Q: What is the target, and where does the binder sit?

A: It is a hemerythrin-like domain-containing protein from Burkholderiales. The site is mostly helical, with hydrophobic patches beside polar and charged side chains. All structures here are computed, and so is every verdict on whether binding goes up, goes down or holds steady.

Q: Here is the target: MNKISDYLGADHARCDDLFEHLELFVNQAKWEDAETAFEKFERAMERHFGMEETVLFVAFEQATGSSAGPTSIMRMEHQHLRDIIGCLSEAVRQHDADDFFGNADTLRIMMHQHNQKEESILYLMTDRVLSDRHDEIISVMRQLGTVGVVDYLG

And the starting minibinder: RSMSEEIREEMIDAAMEVLEKIYERMKKIKKKGKKGKKRRIVYLDFMSLLAMIKFLGGEEEREELYEILETDDLDEKLDKIEAFLEKYKRR

Co-folded model of the target and the binder:
């Protein structure tokens, strides 16, 4: 069965992998490669946030009748993550490895904690509450990711 | 049917397992004397999780968690969390 939790958990792993590749390039002082890796990482993170904020969280809030619960907390954490990602962007632009790794340590901890709460608590709730809509919601999330880039199919 | 009490209880069980892990992590950070940004980040995650559990809990859990959230002193907060976890395990 293709559950929402499986799809988004795999996407967490994809984002983590892109972050690790970015870190490797900065560690090697390969700044052109680091800039390219950062753009891929940033796009992956924004796609992930978008799938949650505009599709998953909305569907959950509608099904439970409240936007003041766990999803409000996750939306707030997304803003904190965006702030730190912005700091990484600046460090890469300036070719400042010390500033980069200082902020990367912060981001790594925050991402792990955020993803753990989603995977251990929120996604279990969404799997149960939205159990009859898994395929629909995954399809919408998948298509949303392609809208923000050049037309993939044509 | 709306989200049932059974689903809510399952989510509380999952959240309490996460809470216990983060509680142990905070104790290790405190014992090692770690300070600064990393300790603050773990503490903020702690607060975020408590807010989630408060949302999921019944009236009794909400009242107790509200008091824990309002506690400023970390040592006192950790003691209250330990007591909360022990109480939960006994029910």
């Amino acid at each position: 069965m293709n559950k929402i939790s499986d799809y988004l958990g795999a996407d967490h792993a994809r984002c983590d992998d892109l972050f690790e590749h970015l870190e490797l390039f900065v560690n090697q002082a390969k700044w052109e490669d680091a800039e390219t890796a950062f753009e891929k990482f940033e796009r992956a993170m924004e796609r992930h946030f978008g799938m949650e904020e505009t599709v998953l969280f909305v569907a959950f809030e509608q099904a439970t009748g409240s936007s003041a619960g766990p999803t409000s907390i996750m939306r707030m954490e997304h803003q904190h993550l965006r702030d730190i990602i912005g700091c990484l962007s600046e460090a890469v632009r300036q070719h400042d490895a010390d500033d980069f790794f200082g902020n990367a340590d912060t981001l790594r901890i925050m991402m792990h904690q955020h993803n753990q709460k989603e995977e251990s608590i929120l996604y279990l709730m969404t799997d149960r509450v939205l159990s009859d809509r898994h395929d629909e919601i995954i399809s919408v999330m998948r298509q949303l990711g392609t809208v923000g880039v050049v037309d993939y199919l044509g | 049917r709306s989200m049932s009490e059974e689903i809510r209880e399952e989510m509380i069980d999952a959240a309490m397992e996460v809470l216990e892990k983060i509680y142990e992590r905070m104790k290790k950070i405190k014992k090692k004397g770690k300070k600064g940004k990393k300790r603050r980040i773990v503490y903020l995650d702690f607060m975020s999780l408590l807010a989630m559990i408060k949302f999921l809990g019944g009236e009794e859990e909400r009242e107790e968690l509200y008091e824990i959230l309002e506690t400023d002193d970390l040592d006192e907060k950790l003691d209250k969390i330990e007591a909360f976890l022990e109480k939960y395990k006994r029910r």

How do they meet?

A: Through binder helices 1 and 2. Below, residues numbered 60 or higher are the target's, and lower ones are the binder's. Each candidate is compared with the reference, the best design up to that point.

Q: What does D45A, in helix 2, do?

A: Predicted affinity falls sharply. D45 lies near the like-charged E77, but it also packs against Q113 and forms a salt bridge with K117. Alanine cannot make that polar link, which may be why the candidate finds no reliable binding position.

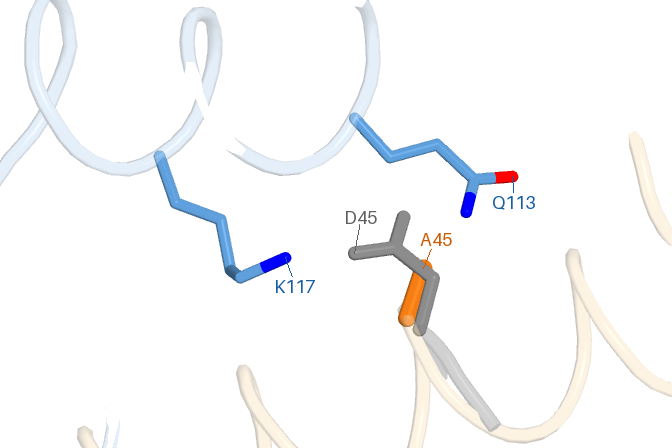
D45A overlaid on the reference pose near Q113 and K117, with the old side chain gray, the new one orange and target residues blue. Each close-up shows one of several predicted models, with close polar atoms joined by dashes; the text counts only contacts that most of the models share.

Q: And V42S with M52L, both in helix 2?

A: The pair is predicted to be strongly deleterious. V42 only grazes Q113, whereas M52 nestles against P70, K117 and I121. Branched leucine may fit there less well than flexible methionine, but the complex is too uncertain to tell, and the mutations are not separated.

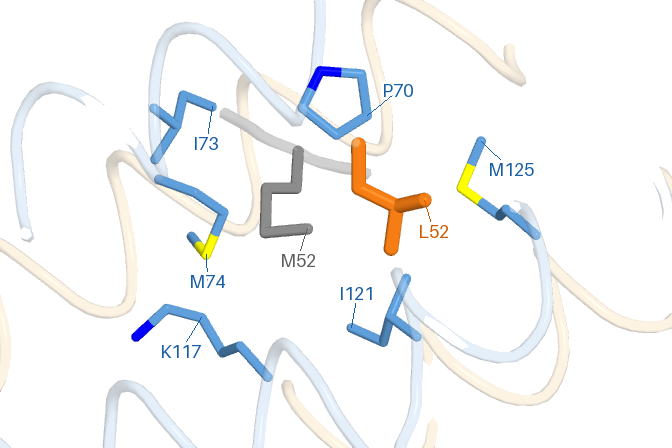
M52L overlaid on the reference pose among P70, I73, M74, K117, I121 and M125.

Q: What about M3A in the N-terminal loop, with A14Y in helix 1?

A: This candidate comes out behind in the prediction. M3 just brushes M125, as A14 does S120 and L124. Tyrosine might crowd that spot, though no trustworthy pose emerges to show it.

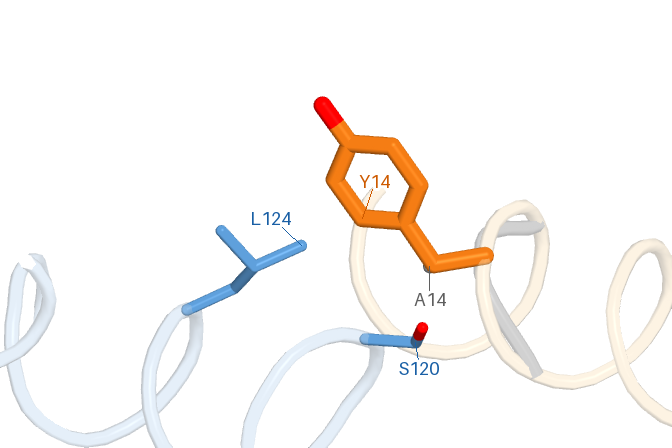
A14Y overlaid on the reference pose beside S120 and L124.

Q: How does D45P fare?

A: It is expected to hurt badly, and its placement on the target is unresolved. Like alanine, proline cannot pair with K117, and it also tends to disrupt helices.

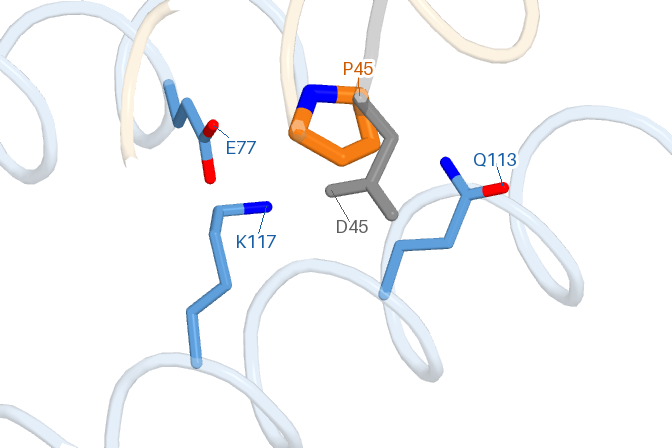
D45P overlaid on the reference pose near E77, Q113 and K117.

Q: What about S2W in the loop, with M11I in helix 1?

A: Predicted binding is improved. S2 has no lasting contact, while W2 reaches V129. I11 keeps the methionine's contact with M125 and adds L124. Both extend hydrophobic packing, so either could be responsible. This candidate becomes the reference.

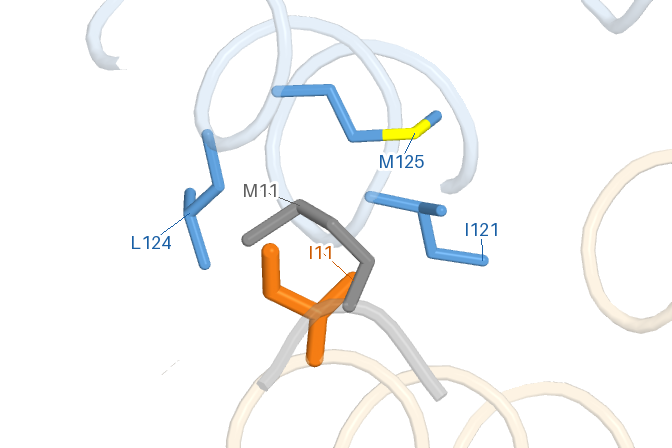
M11I beside I121, L124 and M125.

Q: And F55W, in helix 2?

A: It is predicted to be beneficial and is carried forward. Both rings lie against F60, G69 and P70, and the broader indole may cover that surface better. The contacts alone do not explain the gain: M52 picks up I73, but positions 55 and 56 lose M125, and S48 loses a hydrogen bond to K117.

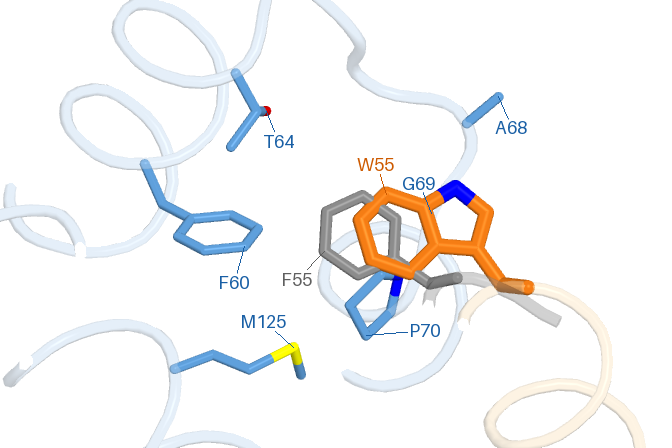
F55W with F60, T64, A68, G69, P70 and M125.

Q: What happens with D45N?

A: Predicted affinity rises. Asparagine still packs against Q113 and replaces the K117 salt bridge with a hydrogen bond. It plausibly helps by keeping that link while removing the negative charge near E77. The S48 bond to K117 and the L56 contact with M125 also return. N45 joins the reference.

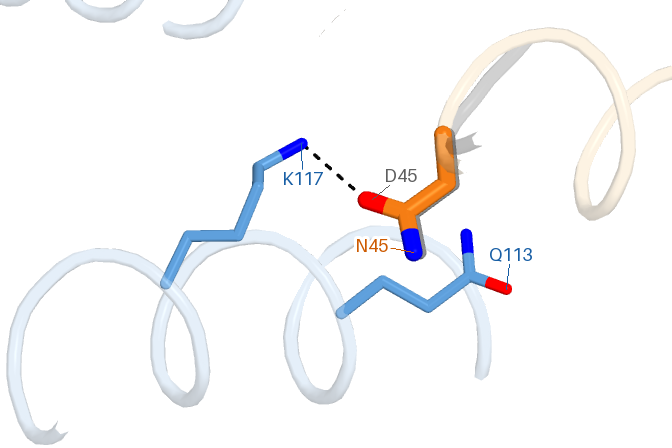
D45N beside Q113 and K117.

Q: What about A14Q with K21E, both in helix 1?

A: Together they are predicted to be roughly neutral. Q14 rests against S120 and L124, which alanine hardly reaches, and E21 hydrogen-bonds to Q116, where lysine has no stable partner. The added contacts bring no clear gain, so the reference stays.

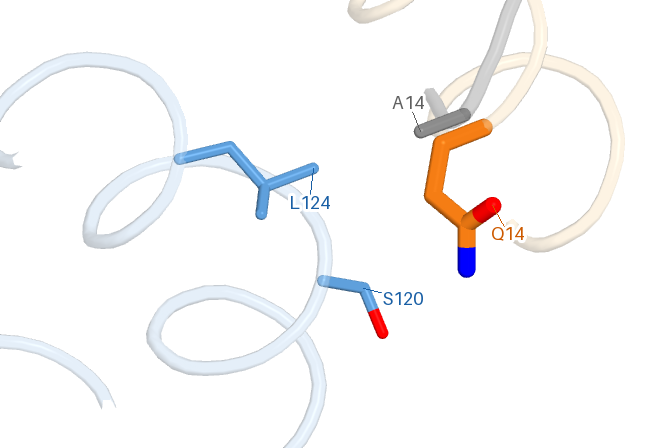
A14Q beside S120 and L124.

Q: And W2M with N45Q?

A: The candidate comes out far behind in the prediction. In the reference, W2 lies against F60, T64 and V129, but methionine holds none of them. Q45 keeps Q113 and still hydrogen-bonds to K117. Losing the large ring is a plausible cause, although the longer amide may contribute: I41 loses a backbone hydrogen bond to Q113, and W55 leaves F60.

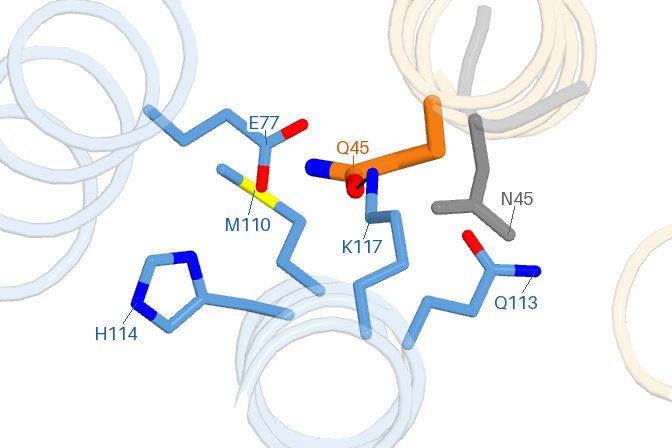
N45Q among E77, M110, Q113, H114 and K117.

Q: What does L56Y, in helix 2, do?

A: Predicted binding is greatly reduced. Tyrosine retains leucine's contact with M125 and adds P70. However, W55 loses F60, and I41 loses both I109 and its backbone bond to Q113. Despite new contacts elsewhere, this suggests that the bulkier ring shifts the binder into a poorer fit.

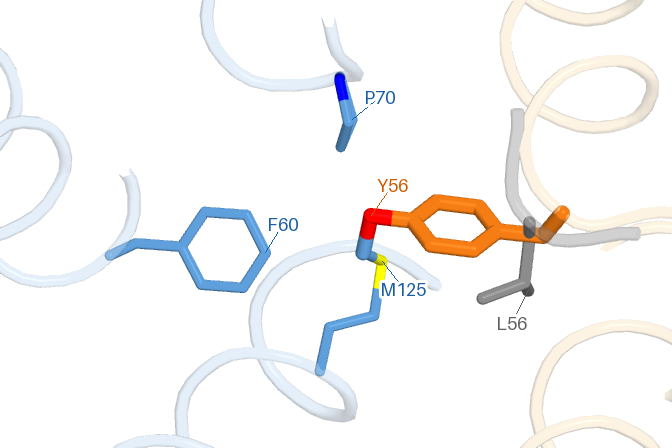
L56Y near F60, P70 and M125.

Q: And A15K, in helix 1?

A: It is predicted to be highly deleterious. A15 sits against I121, and the lysine candidate has no dependable pose. A long, charged side chain probably suits this close hydrophobic contact poorly.

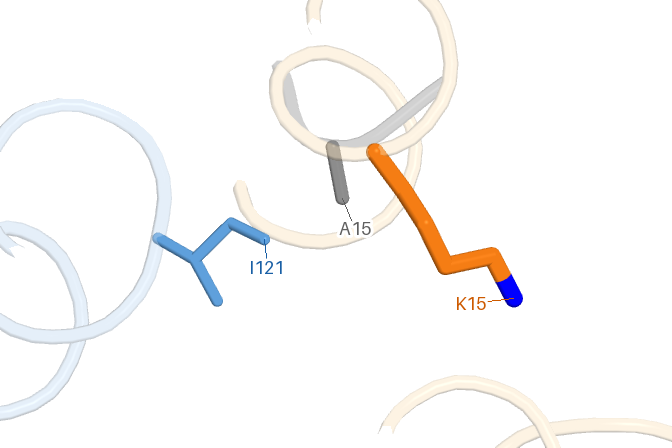
A15K beside I121.

Q: What about L49W, in helix 2?

A: Predicted affinity drops steeply. Leucine lies along K117, and tryptophan also reaches Q116 and I121. Yet the salt bridge between E10 and R128 disappears, as do I41's links to I109 and Q113. The ring may gain local contacts by unsettling both helices.

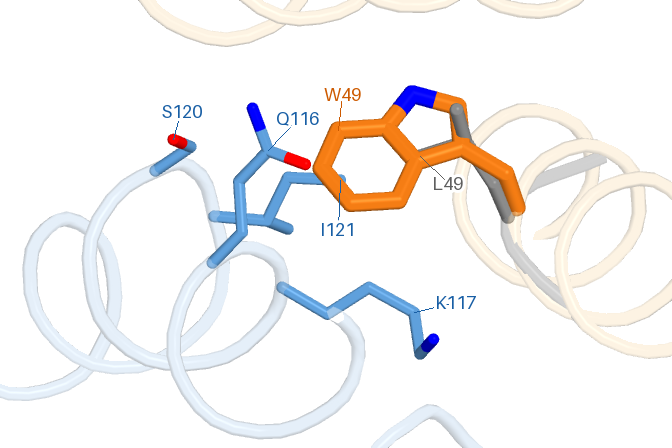
L49W with Q116, K117, S120 and I121.

Q: How about K32Q in helix 1, with I41V and V42F in helix 2?

A: Predicted binding is essentially unchanged. Neither residue at 32 engages the target steadily. The smaller V41 keeps I109 and M110 but gives up T106 and the backbone bond to Q113, while F42 gains I109. Losses and gains may cancel, and the mutations are not kept.

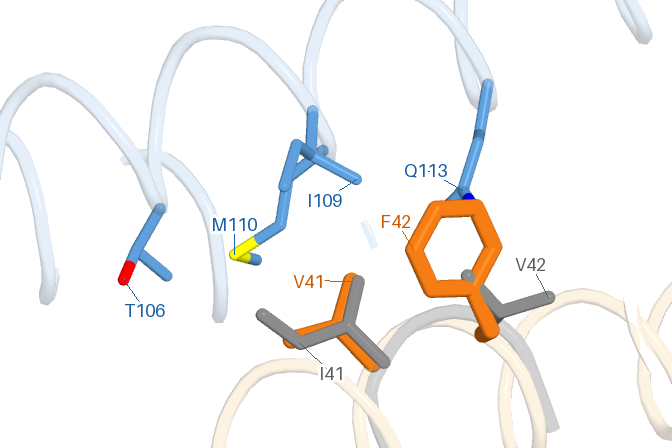
I41V and V42F near T106, I109, M110 and Q113.

Q: And A15L, N45E and L49G together?

A: They are expected to hurt severely, and no convincing complex forms. Leucine may crowd I121, glutamate restores a negative charge near E77, and glycine removes the side chain lying along K117 while likely weakening the helix. Their shares cannot be separated.

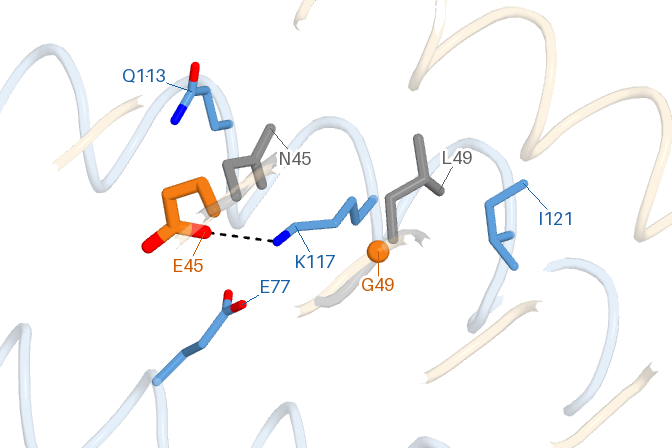
N45E and L49G near E77, Q113, K117 and I121.

Q: What about I7F and A14Q in helix 1, with K38H in helix 2?

A: This candidate comes out ahead in the prediction and becomes the reference. F7 keeps isoleucine's contact with R128 and adds M125, while Q14 settles against L124. H38 keeps lysine's contact with I109 and adds a hydrogen bond to D105. Broader packing and the new bond could both contribute, but no mutation is isolated.

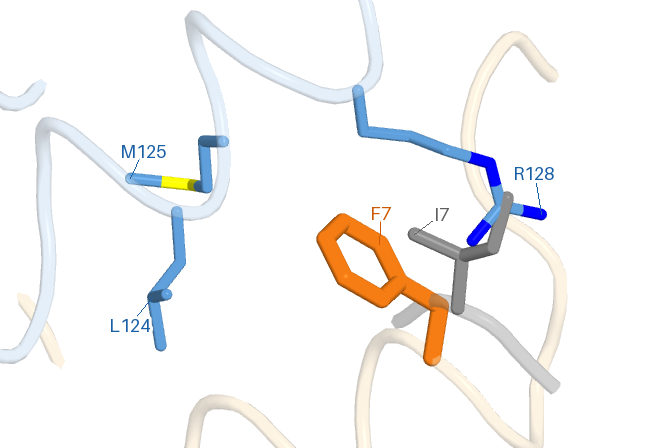
I7F beside L124, M125 and R128.

Q: Which design is best overall?

A: That last candidate, which carries S2W, I7F, M11I, A14Q, K38H, D45N and F55W. It has a confidently modelled interface and comes out far ahead of the start in the prediction.

Its sequence is: RWMSEEFREEIIDQAMEVLEKIYERMKKIKKKGKKGKHRRIVYLNFMSLLAMIKWLGGEEEREELYEILETDDLDEKLDKIEAFLEKYKRR

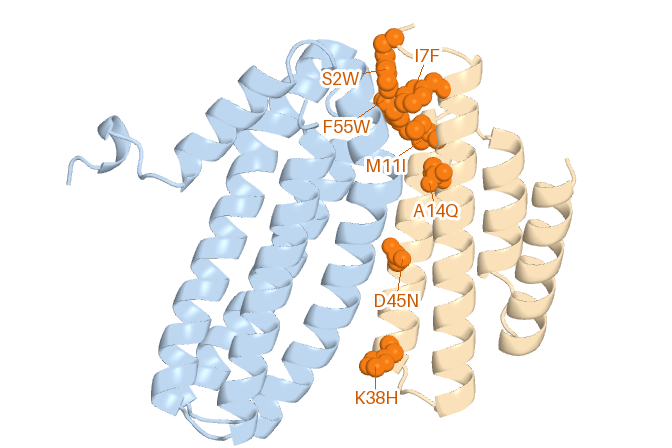
The final complex, with the target pale blue, the binder pale orange and side chains that differ from the start as orange spheres.

Q: What does this target want from a binder?

A: The predictions favor hydrophobic coverage of the target's F60, P70, L124, M125 and V129, supplied by aromatic residues at binder positions 2, 7 and 55 and isoleucine at 11. The best design also keeps V18 against I121, I41 against I109 and M110, and the flexible M52 between I73 and I121.

At the polar patch, they favor a short, neutral hydrogen-bonding side chain at 45, namely asparagine, to engage K117 without repelling E77. S48 bonds to both of those target residues, and H38 to D105. Support is clearest for W55 and N45, which each help as single mutations.

The predictions argue against alanine or proline at 45, lysine at 15, and swapping leucine for tryptophan at 49 or tyrosine at 56. Added bulk appears to help only where the rest of the interface can accommodate it.